A helical phenylalanine, with an arginine beside it, lay at the centre of the binding site on the target, a phosphoinositide phospholipase C from Bdelloidea.

Target sequence, possibly a single domain: MGDSNPEAYNRAFQTGCRAVEIDCYDGDNGRPIVKHGFTLVKPCLFESIIRFIEPNLFKTSPYPVILDLENHCSVEQQHEMARILQDILGDRLVSESLLTKESTNLPSPEDLKYKVLVRVRK

Starting minibinder, 90 residues: MISEIKRYPLGPYFDKFAFNVDTKNGNYRVDVEVARFEDKIRGWFFVYRRSDDKLMVRPTGTIKFPKDTPEETVVETVKKKALEEIEKLQ

Folding the sequences together gives this model.
Amino acid sequence: MGDSNPEAYNRAFQTGCRAVEIDCYDGDNGRPIVKHGFTLVKPCLFESIIRFIEPNLFKTSPYPVILDLENHCSVEQQHEMARILQDILGDRLVSESLLTKESTNLPSPEDLKYKVLVRVRK
Amino acid sequence: MISEIKRYPLGPYFDKFAFNVDTKNGNYRVDVEVARFEDKIRGWFFVYRRSDDKLMVRPTGTIKFPKDTPEETVVETVKKKALEEIEKLQ
Repeated sequence: MGDSNPEAYNRAFQTGCRAVEIDCYDGDNGRPIVKHGFTLVKPCLFESIIRFIEPNLFKTSPYPVILDLENHCSVEQQHEMARILQDILGDRLVSESLLTKESTNLPSPEDLKYKVLVRVRK
Repeated sequence: MISEIKRYPLGPYFDKFAFNVDTKNGNYRVDVEVARFEDKIRGWFFVYRRSDDKLMVRPTGTIKFPKDTPEETVVETVKKKALEEIEKLQ
């Protein structure tokens, strides 16, 4: 992200961007945080970032959003990120079974509308 | 039992308001977060036990307000919800 605060994610979505990178780190007491390499503000909770962006994910487009997670978290806090995503985004998350080789059909374009794809990078 | 509320900006349209709540059954910190959008304001909160910073209450959604709602009203409304949840911990 090129901006020093959480509003940068929402501006990207408002201008038509469908993928954002989120730099995820272990936080205190098992609570994941998001840092920006160029930010002057303190890190925010991952949960706070997801709650902040959620209303704007599909405001300007019905097509899928990709959350590109640069993951520096321990296994414990990766589980917490997954729980946070499930709690806030719910059925908008694309299930692993929909994307796996076990699926007999690729998802249709209509199946991916209003869906969030999560990509984890290390 | 409730301390003065302190404001901590998280961004131009995103603020945290923190205060302490002391009860005979536990001492807590409440973080209220307020996000401002073009057409609305959303608030939510976290409750931590102060002895070990354990998260005791997490939000299950957001509380929505008209965009012109005074900040004090937003914070007080979310604070009341947090106090209701702390009462359940007793």

The binder laid its strands and adjoining loops across target Phe52 and Arg51. All structures were modelled, and all effects on binding were predicted from them rather than measured. Each candidate was made from, and compared with, the working design, the best one so far.

The first candidate combined Y13I and F14W, and predicted binding was essentially unchanged. In a binder loop, Ile13 kept the backbone hydrogen bond and packing with target Glu7 and also reached Phe52. On strand 2, tryptophan covered target Pro6, Ser48 and Phe52 as phenylalanine had. Neither mutation was kept.

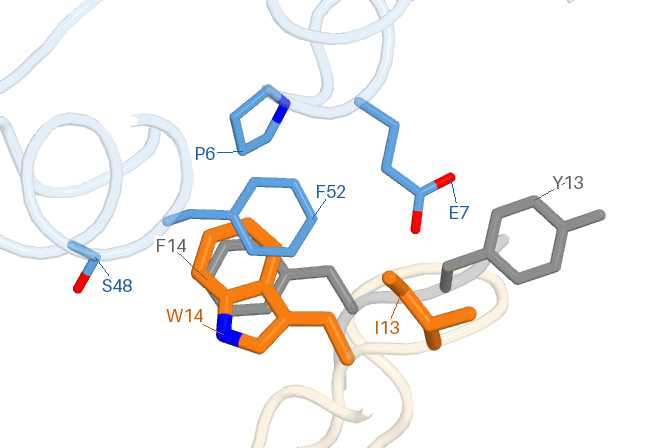
Y13I and F14W near target Pro6, Glu7, Ser48 and Phe52, with old side chains gray, new ones orange and target residues blue. In every panel, a dashed line is a polar contact in that particular model; only those that persist from model to model count as bonds in the text.

F37I with G61Q was expected to reduce affinity. Binder loop residue Phe37 had rested against target Phe52, Pro55 and Asn56, while Gly61 grazed target Arg51. The candidate could not be placed reliably, so lost aromatic packing and added bulk both remained possible causes.

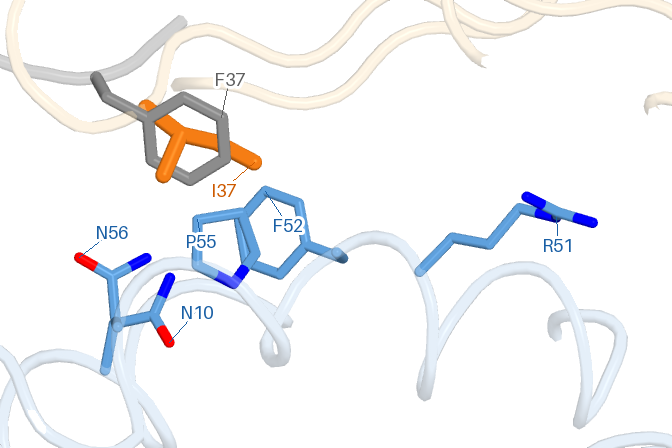
F37I near target Arg51, Phe52, Pro55 and Asn56.

E4K left predicted binding about the same and was set aside. Neither side chain at this loop position touched the target consistently. Elsewhere, binder Arg58 traded packing against target Arg83 for a salt bridge to Asp87.

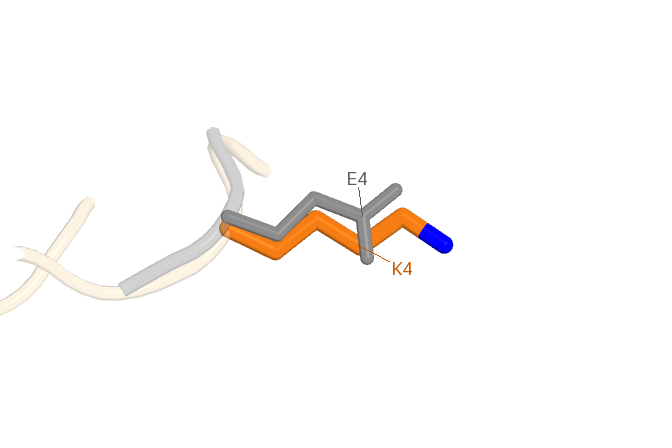
E4K, with no target residue close enough to show.

Y48L and D52N together made little difference to predicted affinity. On strand 4, leucine lost the tyrosine's hydrogen bond to target Arg31 but preserved the packing, suggesting that the bond was dispensable. Binder loop residue 52 still only brushed target Asn29. The pair was dropped.

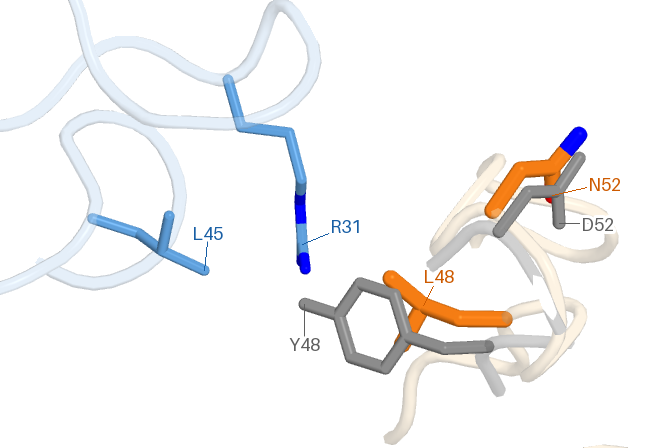
Y48L and D52N with target Arg31 and Leu45.

With Y13F, predicted binding was unchanged, and tyrosine stayed. Removing the hydroxyl spared both contacts with target Glu7, since one was packing and the other a backbone hydrogen bond.

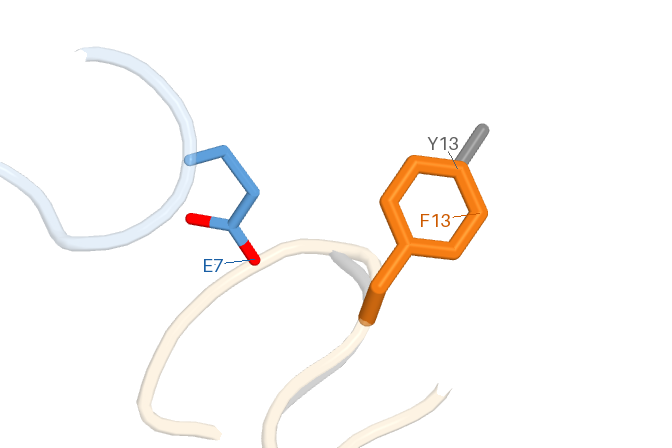
Y13F beside target Glu7.

Pairing D52E with R58Y reduced predicted binding. Binder loop residue Arg58 had formed a salt bridge with target Glu80 and leaned on Arg83, whereas Asp52 scarcely reached the target. No dependable arrangement emerged. Losing the positive charge was a plausible cause, although the two effects could not be separated.

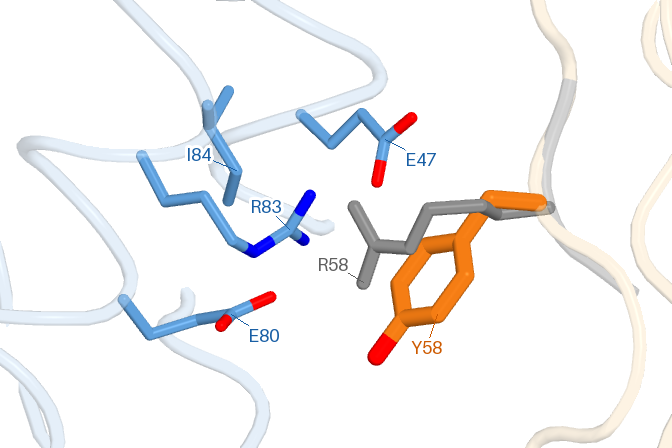
R58Y, overlaid on the earlier pose, near target Glu47, Glu80, Arg83 and Ile84.

F37H was expected to enhance affinity. Histidine still lay against target Phe52, but a hydrogen bond to Asn56 replaced the packing on Pro55 and Asn56. Binder Arg42 also gained a hydrogen bond to the backbone of target Arg51, and binder Thr62 settled against that arginine. A flat ring with polar nitrogens apparently suited this partly polar patch. The candidate became the working design.

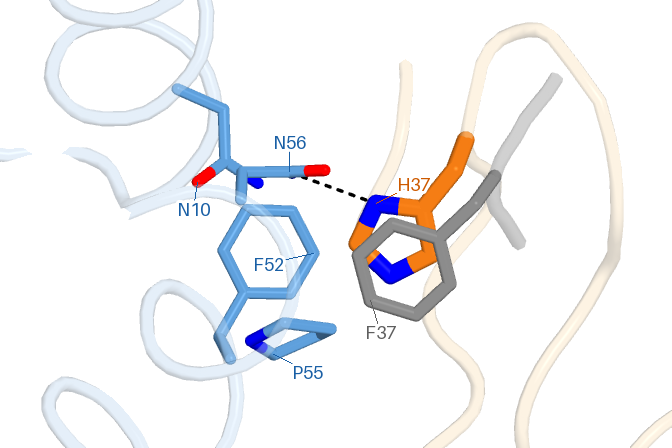
F37H with target Asn10, Phe52, Pro55 and Asn56.

F46R sharply reduced predicted binding. On strand 4, Phe46 had packed against target Leu45 and Glu47, and the mutant had no reliable placement. Although Glu47 offered an opposite charge, a long cationic side chain may have fitted poorly near target Leu45 and Arg31.

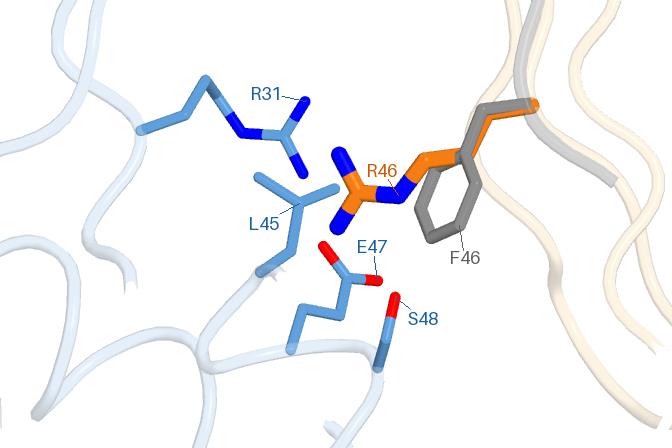
F46R, overlaid on the earlier pose, near target Arg31, Leu45, Glu47 and Ser48.

A35G, on strand 3, improved predicted binding and joined F37H in the working design. Removing the methyl group nearly abolished this position's contact with target Phe52, but binder His37 gained a hydrogen bond to that residue's backbone. The recent contacts from binder Arg42 and Thr62 to target Arg51 disappeared. Glycine may have made room for the histidine to sit more favorably.

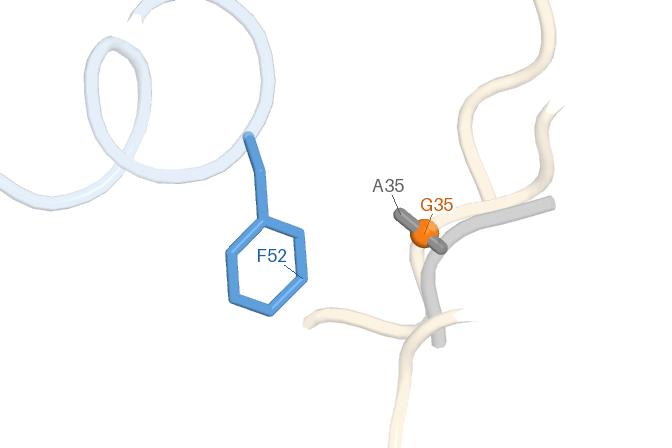
A35G beside target Phe52.

R58M was expected to reduce affinity greatly. In the working design, Arg58 now formed salt bridges with both target Glu47 and Glu80, despite the like charge of nearby Arg83. Methionine offered length without charge and gave no convincing complex, suggesting that the bridges anchored the binder.

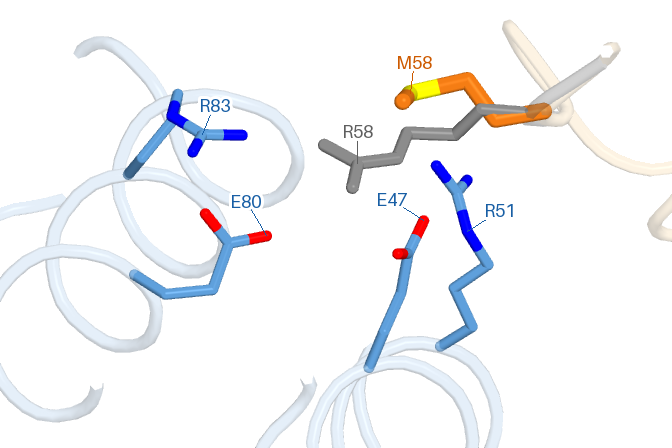
R58M, overlaid on the earlier pose, near target Glu47, Arg51, Glu80 and Arg83.

After D52G, predicted binding fell steeply. The faint contact with target Asn29 vanished, and the binder adopted a different pose. So small a contact hardly explained the loss; glycine may instead have loosened the loop.

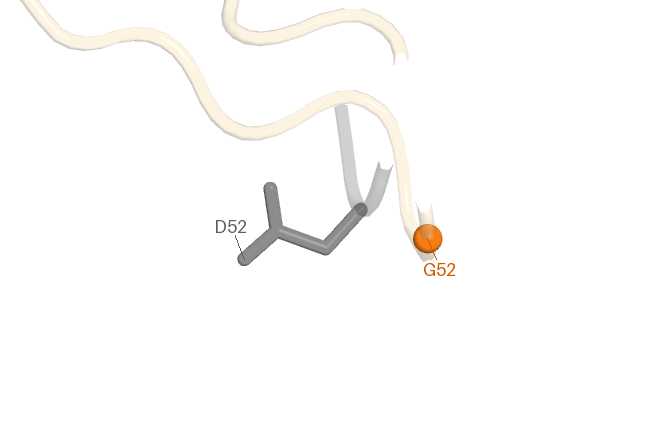
D52G, with the old binder overlaid on the new pose and no target residue in range.

F46N left predicted affinity much as it was and was not adopted. Asparagine replaced packing on target Leu45 and Glu47 with a hydrogen bond to Glu47, and the pose shifted. Binder Tyr13 gained contacts with target Asn5 and Pro6, perhaps offsetting those lost by binder Leu10 and His37. An aromatic ring thus seemed optional at position 46.

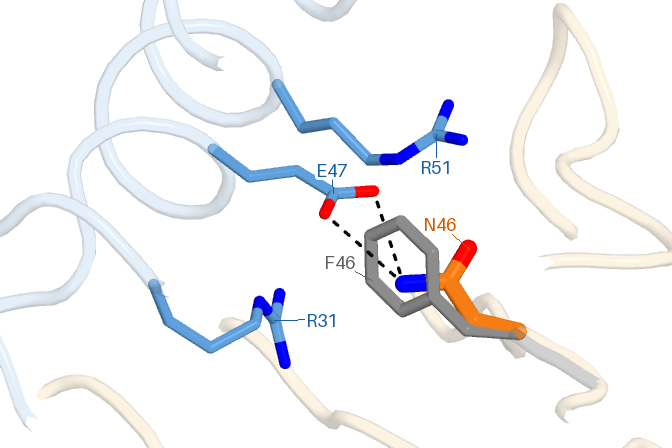
F46N near target Arg31, Glu47 and Arg51, with the old binder overlaid on the new pose.

For F46Y, predicted binding was also unchanged. The ring retained its packing and added a hydrogen bond to target Ser48. Elsewhere the binder gained contacts with target Thr39, Val41 and Arg51 but lost others with Cys44 and Pro55. The exchanges apparently balanced, and Phe46 stayed.

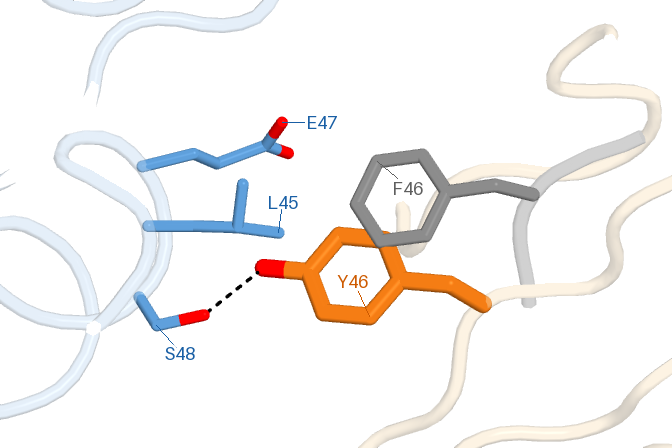
F46Y with target Leu45, Glu47 and Ser48.

P12M greatly reduced predicted binding. This loop proline had no stable target contact in the working design, and methionine only skimmed target Asn5, while binder Leu10 lost its packing on target Cys44. The contacts explained little, but proline's rigid backbone may have shaped the loop.

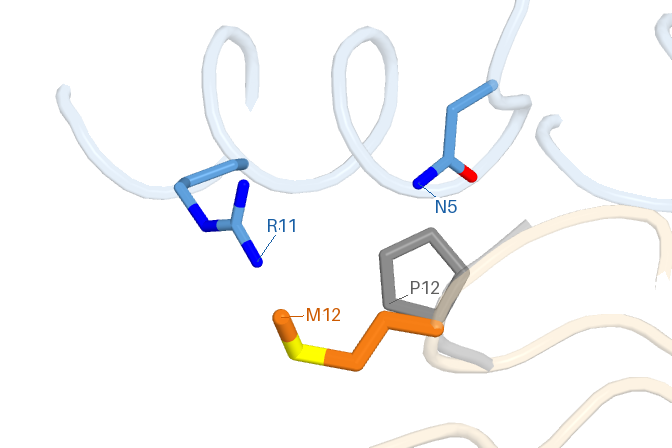
P12M near target Asn5 and Arg11, with the old binder overlaid on the new pose.

P59F had no clear effect on predicted affinity and was not retained. This loop position stopped packing against target Arg51 but kept its backbone hydrogen bond. New links from binder Tyr13, Arg58 and Gly61 to target Glu7, Asp87 and Arg51, respectively, may have compensated.

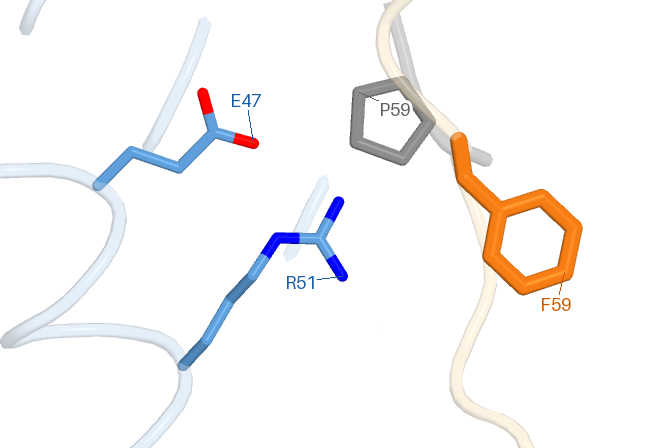
P59F beside target Glu47 and Arg51.

The candidate carrying F14W and R58L was expected to bind far more weakly. Phe14 had contacted target Ser48 and Phe52, and Arg58 had paired with the two target glutamates; the mutant could not be positioned with confidence. Since F14W had been tolerated alongside Y13I, the lost charge was the likelier cause.

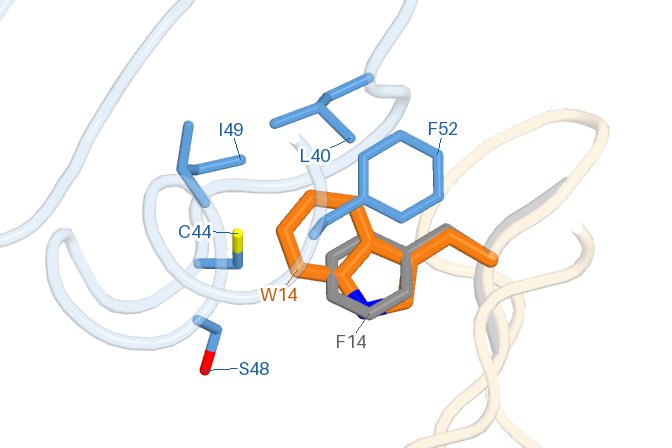
F14W, overlaid on the earlier pose, near target Cys44, Ser48 and Phe52.

R58N strongly reduced predicted binding. The short, neutral amide made only glancing contact with target Glu47 and Arg83, and the salt bridges were gone. Polarity alone seemed no substitute for arginine's charge and reach.

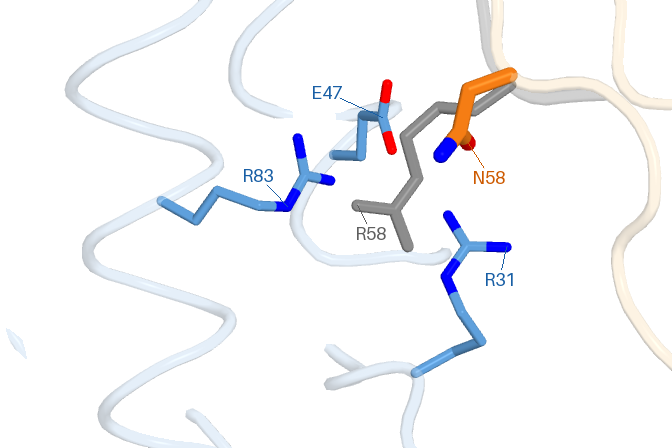
R58N near target Arg31, Glu47 and Arg83, with the old binder overlaid on the new pose.

Y13N with N20D was expected to enhance affinity greatly, and both were kept. Tyr13 had by then only grazed target Phe52, whereas Asn13 formed a hydrogen bond with target Glu7, and binder Pro12 regained packing on target Asn5. Position 20, on strand 2, had no lasting target contact before or after. The small amide may have seated the loop better, but a contribution from the added negative charge could not be excluded.

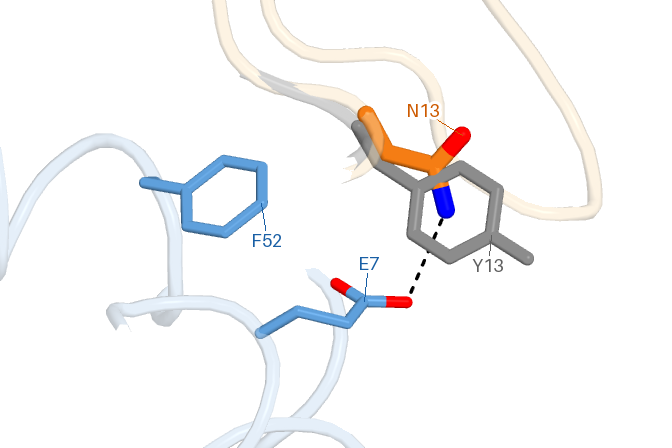
Y13N near target Glu7 and Phe52, with the old binder overlaid on the new pose.

The best design overall carried Y13N, N20D, A35G and F37H. Its interface was modelled with confidence, and its predicted binding was greatly improved over the start.

Final sequence: MISEIKRYPLGPNFDKFAFDVDTKNGNYRVDVEVGRHEDKIRGWFFVYRRSDDKLMVRPTGTIKFPKDTPEETVVETVKKKALEEIEKLQ

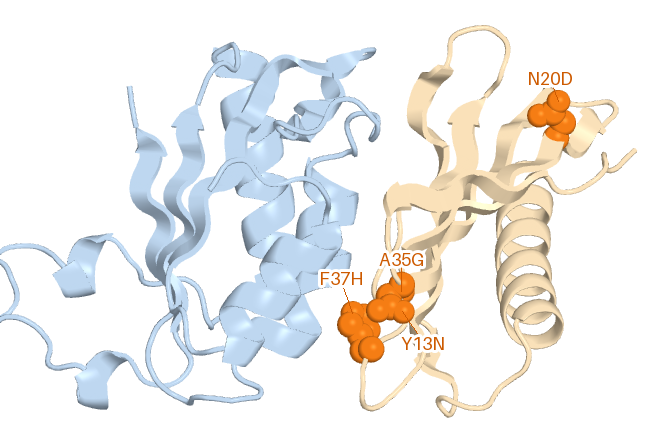
The final complex, with the target pale blue, the binder pale orange and side chains that differ from the start as orange spheres.

Against this target, the predictions most consistently favored a long, positive side chain at binder position 58, where arginine bridged target Glu47 and Glu80. Around target Phe52, they favored aromatic packing from binder Phe14, a ring able to form hydrogen bonds at 37, and glycine at 35. Binder Trp44 covered target Arg51 and Phe52, and binder Glu33 and Glu38 made polar contacts with target Ser48 and Lys59, though none of these three was varied. Asparagine at 13, facing target Glu7, was favored in combination with aspartate at 20.

Position 46 accepted phenylalanine, tyrosine or asparagine, and positions 48 and 59 tolerated the hydrophobic replacements tried. The predictions argued against neutral residues at 58, arginine at 46, and the loop mutations P12M and D52G, which were costly even though those positions made little direct contact with the target.